The binder covered a largely hydrophobic surface, built from loops, strands and helices, on the ATP-binding protein of an archaeal ABC transporter. The binder was a nanobody, and residues are numbered sequentially along each chain, not by an antibody convention. All structures and binding outcomes here were computed, not measured.

Target sequence: MAALIDVRDIVFSYGSSTILNNVSMEAPDGQFVAVIGPSGCGKSTLLRIIAGLIKPNSGVVLYSGKEVTAPIRDMSFVFQDFALLPWLTNRENVELGLYNFDLTDDEKEAKANEMLGRMGLGGFEESYPNALSGGMKQRVGIARAIISSPRVLLMDEPFSSLDALTAESLRSEVMEMLLNKDISVNCIVMITHNVEEAVEMADRIVVLSDKPSVVKGVKEVTLKRPRNTHSRDFVRVMDEVYGMLTRKAGTA

Starting nanobody: QVQLQESGGGLVQAGGSLRLSCAASGYGFSIYNMGWYRQAPGKEREFVAAILYNGPTAYADSVKGRFTISRDNAKNTVYLQMNSLKPEDTAVYYCAASDMDSPNPDYWGQGTQVTVSS

This is the structural model for those sequences.
Amino acid sequence: MAALIDVRDIVFSYGSSTILNNVSMEAPDGQFVAVIGPSGCGKSTLLRIIAGLIKPNSGVVLYSGKEVTAPIRDMSFVFQDFALLPWLTNRENVELGLYNFDLTDDEKEAKANEMLGRMGLGGFEESYPNALSGGMKQRVGIARAIISSPRVLLMDEPFSSLDALTAESLRSEVMEMLLNKDISVNCIVMITHNVEEAVEMADRIVVLSDKPSVVKGVKEVTLKRPRNTHSRDFVRVMDEVYGMLTRKAGTA
Amino acid sequence: QVQLQESGGGLVQAGGSLRLSCAASGYGFSIYNMGWYRQAPGKEREFVAAILYNGPTAYADSVKGRFTISRDNAKNTVYLQMNSLKPEDTAVYYCAASDMDSPNPDYWGQGTQVTVSS
Repeated sequence: MAALIDVRDIVFSYGSSTILNNVSMEAPDGQFVAVIGPSGCGKSTLLRIIAGLIKPNSGVVLYSGKEVTAPIRDMSFVFQDFALLPWLTNRENVELGLYNFDLTDDEKEAKANEMLGRMGLGGFEESYPNALSGGMKQRVGIARAIISSPRVLLMDEPFSSLDALTAESLRSEVMEMLLNKDISVNCIVMITHNVEEAVEMADRIVVLSDKPSVVKGVKEVTLKRPRNTHSRDFVRVMDEVYGMLTRKAGTA
Repeated sequence: QVQLQESGGGLVQAGGSLRLSCAASGYGFSIYNMGWYRQAPGKEREFVAAILYNGPTAYADSVKGRFTISRDNAKNTVYLQMNSLKPEDTAVYYCAASDMDSPNPDYWGQGTQVTVSS
């Protein structure tokens, strides 16, 4: 067993509509894996199957060599549209990540305030999500996801609801936290439709077809970090990934 | 897709207890955040309690310490244990479900009446 997350031969349908058609992939410990594919393909469904939230029609997911049949405490989510509860303050939203910790209310508050400070949201702890920009909301969502010290972070289109400059800033900050070992996360599975994001952030890119989704290819990204998105080598990798997205696999 | 049916409502004296149940049908119960809301006559529907797909709970200040929400994913059921009931708790209680990535309910039950007499 080489991979931390090992997805084997997943088939999944909603009724007669097949979404995933024999999908296999691996996410090694220590790696950032991006899954890209056409809008509306089975990327989000795959992520939920990895998390043990949706049972596939056939196939298995292994986590540290053990079959995933239920949600796993070591995995946390970052959502495209933030999934912040509007009746809770920003601090209370982050505290949701500590739900299974044996901590007093004061201890949870202190940890949540510290995490918000680390995310650049000092002074916003007692505000509500509706007072925040999209970028700030996603920082709250990331804080909630990482405060539990998960080993795996599952990210569903984490930057797609943000304007380009905000998304660039937040991607850079996420990469800094990972590279500096500022957080517990050591394995990431991110779904995205943005090729530049995938090449910028990932060690491995898994390319899915349109529904019913199959794996079209896997690209290992060996560029040293931090990556210069304007370099010749970066552009070459982007061209390779674009080629995989547009090419019909197995066509003779 | 998800259908919700509440049970367990009724008449109870102040200080008493009541346990509400909400049975969900359909697939994917484990990806839903579940909640209880209530609506008293002449008032807007208000949040009571939530339990997220992954276990965290949240409560309105007015019920904190008295009410407990729980879920049983094997039975596709969410519960609301209501203790130390007050006349102010009198309302129709609604079970609600939202997808794990949504803060707002997508699906609602029909409601069950809880009446607390003084």

At the outset, CDR1 lay against the target's Tyr14, Leu53 and Ile54. CDR2 stretched from the target's Leu53 and Phe79 to its Leu85, Leu88, Leu96 and Tyr99, while the framework met its Trp87. CDR3 shared the central hydrophobic patch and formed salt bridges with the target's Arg48. Every edit below was to the nanobody.

The first variant changed asparagine 54 to phenylalanine and proline 56 to alanine in CDR2. The asparagine had only grazed the target's Tyr99, and the proline had rested on Leu96 and Tyr99. Taken together, the edits appeared to favor binding in the prediction, and both were carried forward. Phe54 lay against both target residues, its backbone hydrogen-bonding to Tyr99, while Ala56 kept the proline's contacts. An aromatic ring plausibly suited this greasy patch better than an amide, though neither edit was tried alone.

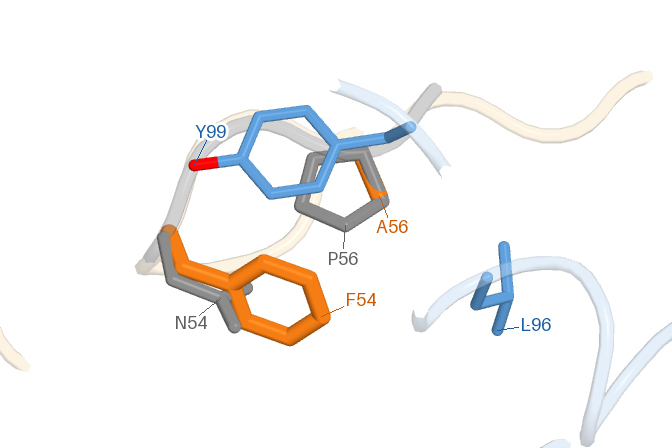
Asparagine 54 to phenylalanine and proline 56 to alanine beside Leu96 and Tyr99, with old side chains gray, new ones orange and target residues blue. Throughout, dashed lines are the polar contacts of just the one model drawn; the text goes by what most predictions agree on, which may be fewer bonds.

Next came tyrosine 53 to leucine, at a CDR2 position touching the target's Leu53, Phe77 and Phe79. The edit likely disfavored complex formation, and strongly. The leucine reached only the target's Leu53. The nanobody's Phe54 picked up Leu53, Pro71 and Phe77, but its Ile31 lost Leu53. Hydrophobicity alone seemed insufficient here, perhaps because spanning the target's phenylalanines took a broad ring.

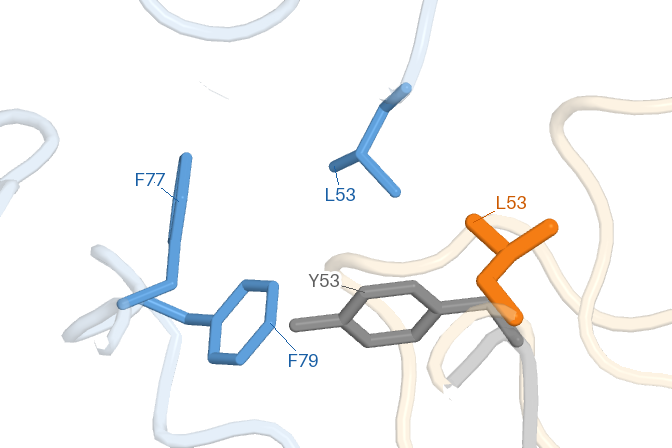
Tyrosine 53 to leucine, with the target's Leu53, Phe77 and Phe79.

Another variant paired tyrosine 27 to glutamate in CDR1 with aspartate 99 to leucine in CDR3. The tyrosine had leaned on the target's Tyr14, and the aspartate had made a salt bridge with Arg48. My read of the prediction was a probable loss in affinity. Neither replacement held a steady contact, and the nanobody's Ala56 slipped off Leu96. Giving up either the aromatic contact or the charge pair could have been responsible.

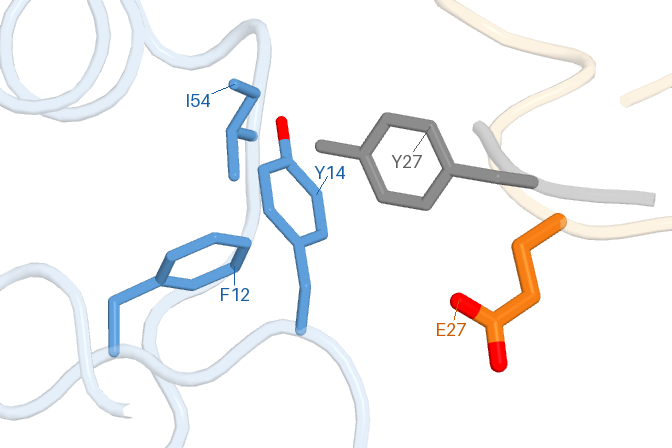
Tyrosine 27 to glutamate, near the target's Phe12, Tyr14 and Ile54.

Serine 102 to valine altered a CDR3 residue that just brushed the target's Ala83. When it was introduced into the best design so far, predicted binding declined sharply. The valine found no lasting partner. The contacts did not explain so large an effect, though a branched side chain may have disturbed the loop's shape.

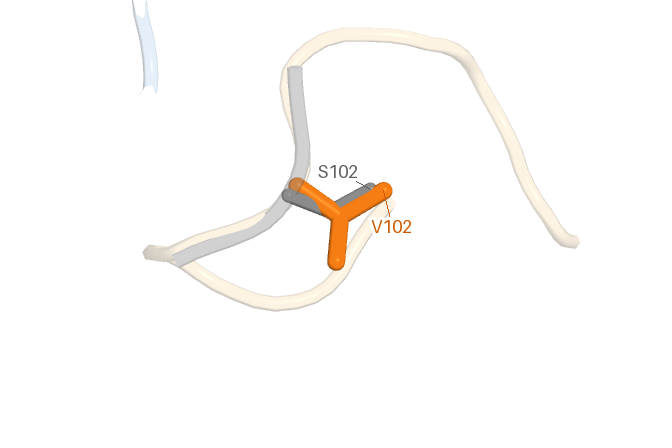
Serine 102 to valine, with no target residue near enough to draw.

Tyrosine 53 to arginine was then combined with aspartate 101 to asparagine. The tyrosine had occupied the central patch. The CDR3 aspartate had touched the target's Phe79 and paired with Arg48, while lying near the like charge of Asp156. The computed verdict was much weaker binding than for the best design so far. The variant could not be placed reliably on the target. I suspected the cost of putting a charge among hydrophobic side chains at position 53, but the edits were not separated.

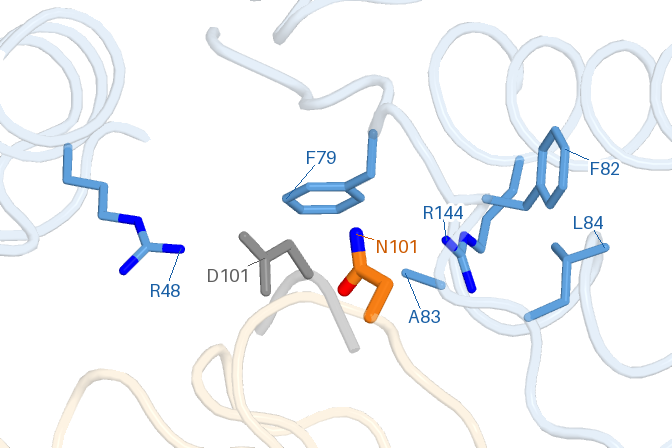
Aspartate 101 to asparagine, overlaid on the earlier design's pose, with the target's Arg48, Phe79, Ala83 and Arg144 among the residues drawn.

Leucine 52 to arginine replaced the CDR2 side chain resting on the target's Leu85. The takeaway was that modelled binding deteriorated badly. Again the binding position was uncertain, leaving no contacts to interpret. A long, charged side chain was presumably a poor substitute in a leucine-to-leucine contact.

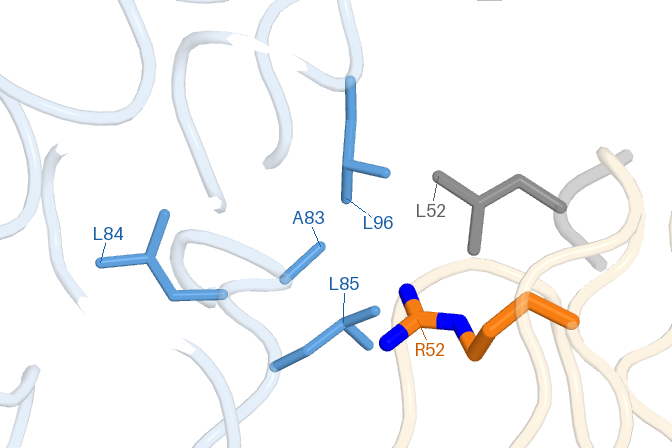
Leucine 52 to arginine, with the target's Ala83, Leu84, Leu85 and Leu96.

Aspartate 101 to serine returned to the residue that touched the target's Phe79 and sat near both Arg48 and Asp156. Taken on its own, this edit appeared to favor binding in the model, and it was kept. Serine preserved the Phe79 contact, giving up the salt bridge along with the like-charge encounter. Relief from repulsion, or from burying a carboxylate, may have outweighed the lost pair. Asparagine had also removed the charge, but its effect could have been masked by the accompanying Arg53.

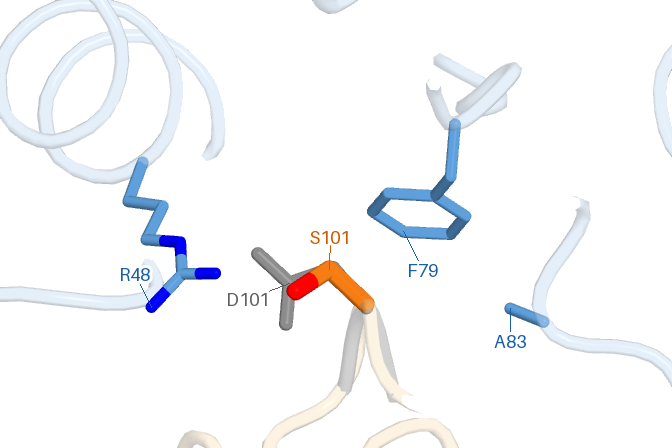
Aspartate 101 to serine, with the target's Arg48, Phe79 and Ala83.

Next door, methionine 100 to leucine changed a side chain that spanned the target's Arg48, Leu53, Phe77 and Phe79. Complex formation was predicted to suffer. Leucine retained only Arg48 and Phe79. In CDR2, the backbone hydrogen bond to the target's Tyr99 passed from Phe54 to Gly55, and Ala56 lost Leu96. Methionine's longer, flexible chain probably reached where a branched one could not.

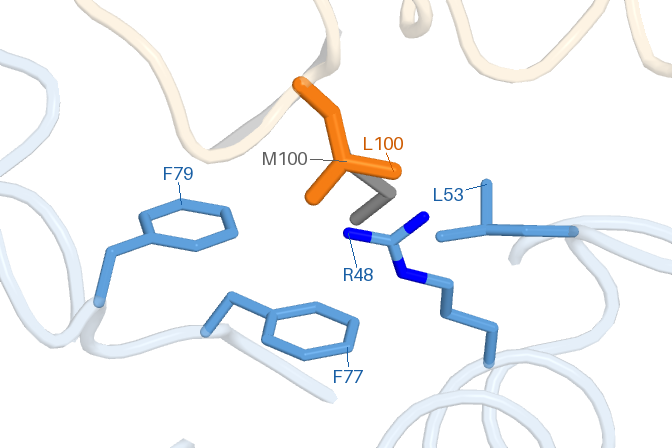
Methionine 100 to leucine, among the target's Arg48, Leu53, Phe77 and Phe79.

In CDR1, serine 30 to leucine replaced a residue that hydrogen-bonded to the backbone of the target's Leu53. I read the computed result as a probable gain in affinity, and this became the best design so far. The leucine settled against the target's Leu53 and Pro71. Covering more nonpolar surface was apparently worth more than a hydrogen bond that water could also supply.

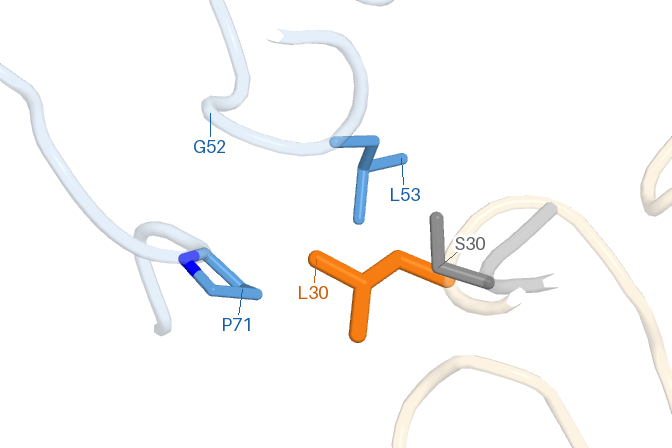
Serine 30 to leucine, with the target's Gly52, Leu53 and Pro71.

The following variant made isoleucine 31 to phenylalanine and alanine 56 to tyrosine. The isoleucine had touched the target's Leu53 and Ile54, and the alanine its Leu96 and Tyr99. With these edits in the best design so far, predicted binding declined. Both rings kept the old contacts, Phe31 adding the target's Arg48 and Tyr56 its Leu85 and Leu88, and other contacts appeared nearby. However, the nanobody's Phe47 left Trp87, and its Tyr53 lost Leu53 and Phe77. The added bulk, at either position or both, may have pried established contacts apart.

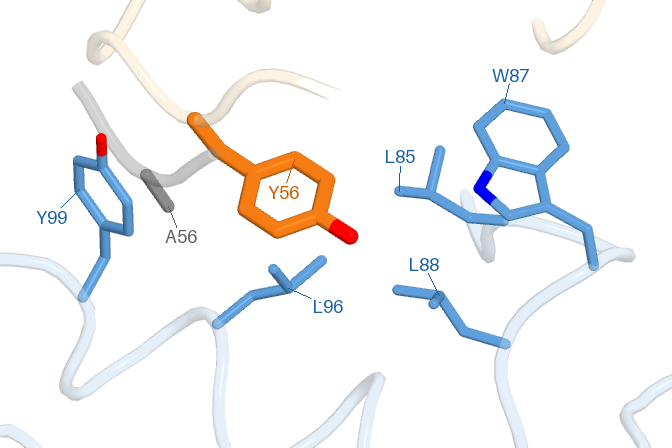
Alanine 56 to tyrosine, with the target's Leu85, Trp87, Leu88, Leu96 and Tyr99.

Leucine 52 to serine came with tyrosine 53 to arginine, replacing the residues that covered the target's Leu85 and its Leu53, Phe77 and Phe79. The prediction called binding greatly weakened. No dependable pose emerged. This fitted the earlier results at both positions, although it could not show what serine alone would do.

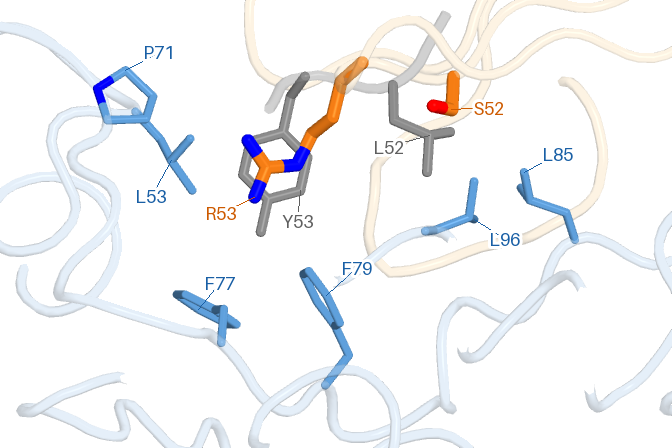
Leucine 52 to serine and tyrosine 53 to arginine, with target residues including Leu53, Phe77, Phe79 and Leu85.

Leucine 52 to isoleucine was paired with phenylalanine 54 to tryptophan, at the contacts with the target's Leu85 and with its Leu96 and Tyr99, respectively. The upshot was that predicted binding held steady, so neither edit was adopted. Isoleucine still met Leu85. Tryptophan kept the phenylalanine's interactions, reached the target's Arg144 and hydrogen-bonded to the Leu96 backbone. Preserving each side chain's character seemed to be tolerated, but the extra contacts brought no net benefit.

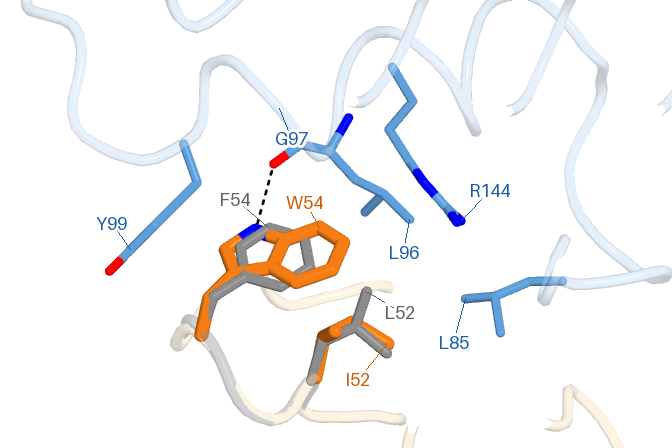
Leucine 52 to isoleucine and phenylalanine 54 to tryptophan, with the target's Leu85, Leu96, Gly97, Tyr99 and Arg144.

Glycine 55 to glutamate added a side chain where CDR2 only skimmed the target's Tyr99. By itself, the edit appeared neutral for computed binding, and glycine stayed. The glutamate made equally little contact, so its charge probably remained in solvent.

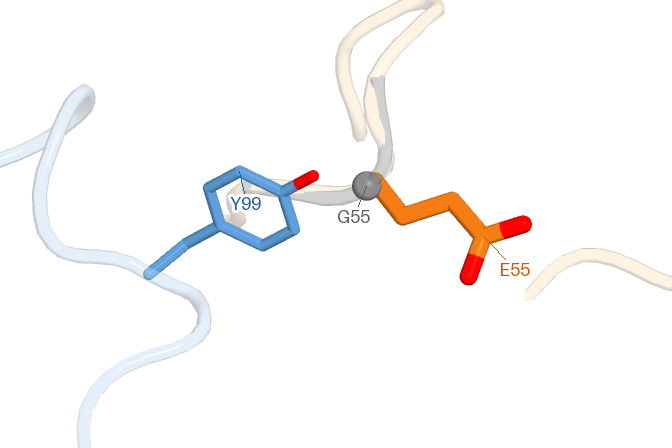
Glycine 55 to glutamate, beside the target's Tyr99.

Glycine 55 to isoleucine changed that same residue at the edge of the target's Tyr99. In the model, it likely disfavored complex formation by a wide margin. Isoleucine did press against Tyr99, but the nanobody's Phe54 lost Leu96 and its hydrogen bond to Tyr99, picking up the target's Leu53. The nanobody's Tyr53 traded Leu53 for contact and a hydrogen bond with Arg144. Since glutamate had been tolerated, branching close to the backbone seemed a likelier cause than simply losing glycine.

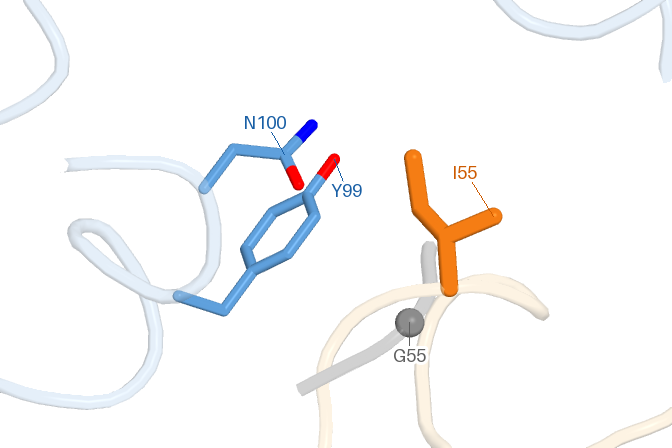
Glycine 55 to isoleucine, with the target's Tyr99 and Asn100.

Serine 98 to lysine altered a CDR3 residue with no persistent target contact. My reading was a probable loss in predicted affinity. The lysine glanced off the target's Leu85, and the nanobody's Ser101 gained a hydrogen bond to Arg48. These contacts gave no clear explanation, though a charge beside Leu85 may have been unwelcome.

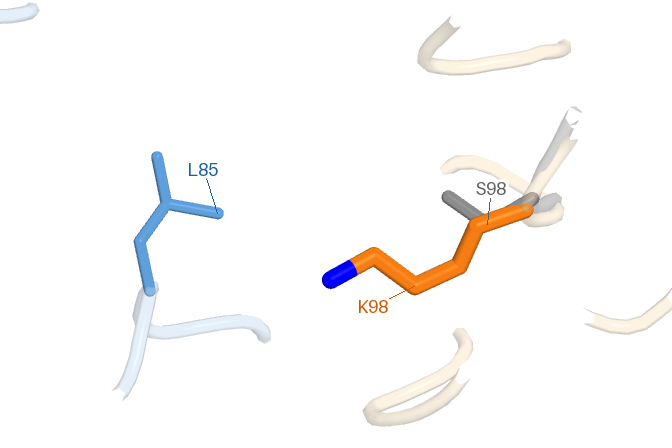
Serine 98 to lysine, near the target's Leu85.

The best design overall carried serine 30 to leucine, asparagine 54 to phenylalanine, proline 56 to alanine and aspartate 101 to serine. It was predicted to bind far better than the starting nanobody, with a confidently modelled interface.

Final nanobody: QVQLQESGGGLVQAGGSLRLSCAASGYGFLIYNMGWYRQAPGKEREFVAAILYFGATAYADSVKGRFTISRDNAKNTVYLQMNSLKPEDTAVYYCAASDMSSPNPDYWGQGTQVTVSS

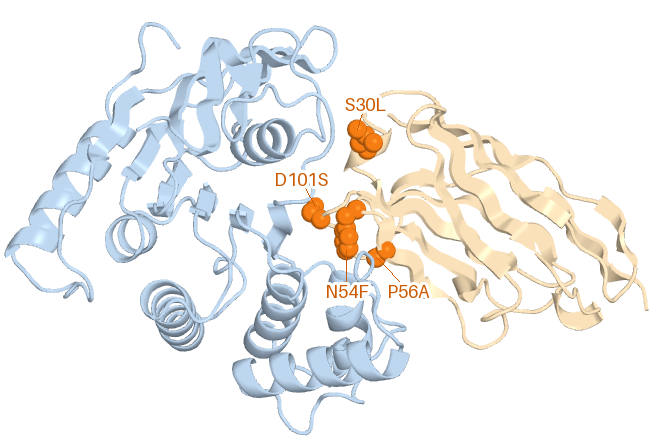
The final complex, with the target pale blue, the nanobody pale orange and the side chains that differ from the start as orange spheres.

For this target, the predictions favored well-fitted hydrophobic coverage. At the center, the nanobody's Tyr53 and Met100 covered the target's Leu53, Phe77 and Phe79, and leucine could replace neither. Around them, the favored choices were leucine at 30 against the target's Pro71, an aliphatic residue at 52 against Leu85, and an aromatic at 54 with a small residue at 56 against Leu96 and Tyr99. Near the target's Arg48 and Asp156, serine at 101 was preferred to aspartate. The nanobody's Tyr27 and Asp99 were best not replaced together, and its Phe47 and Ala58, against Trp87 and Leu88, went untested. The predictions argued against arginine at 52 or 53, lysine at 98, beta-branched residues at 55 or 102, and paired rings at 31 and 56 that added contacts while displacing existing ones.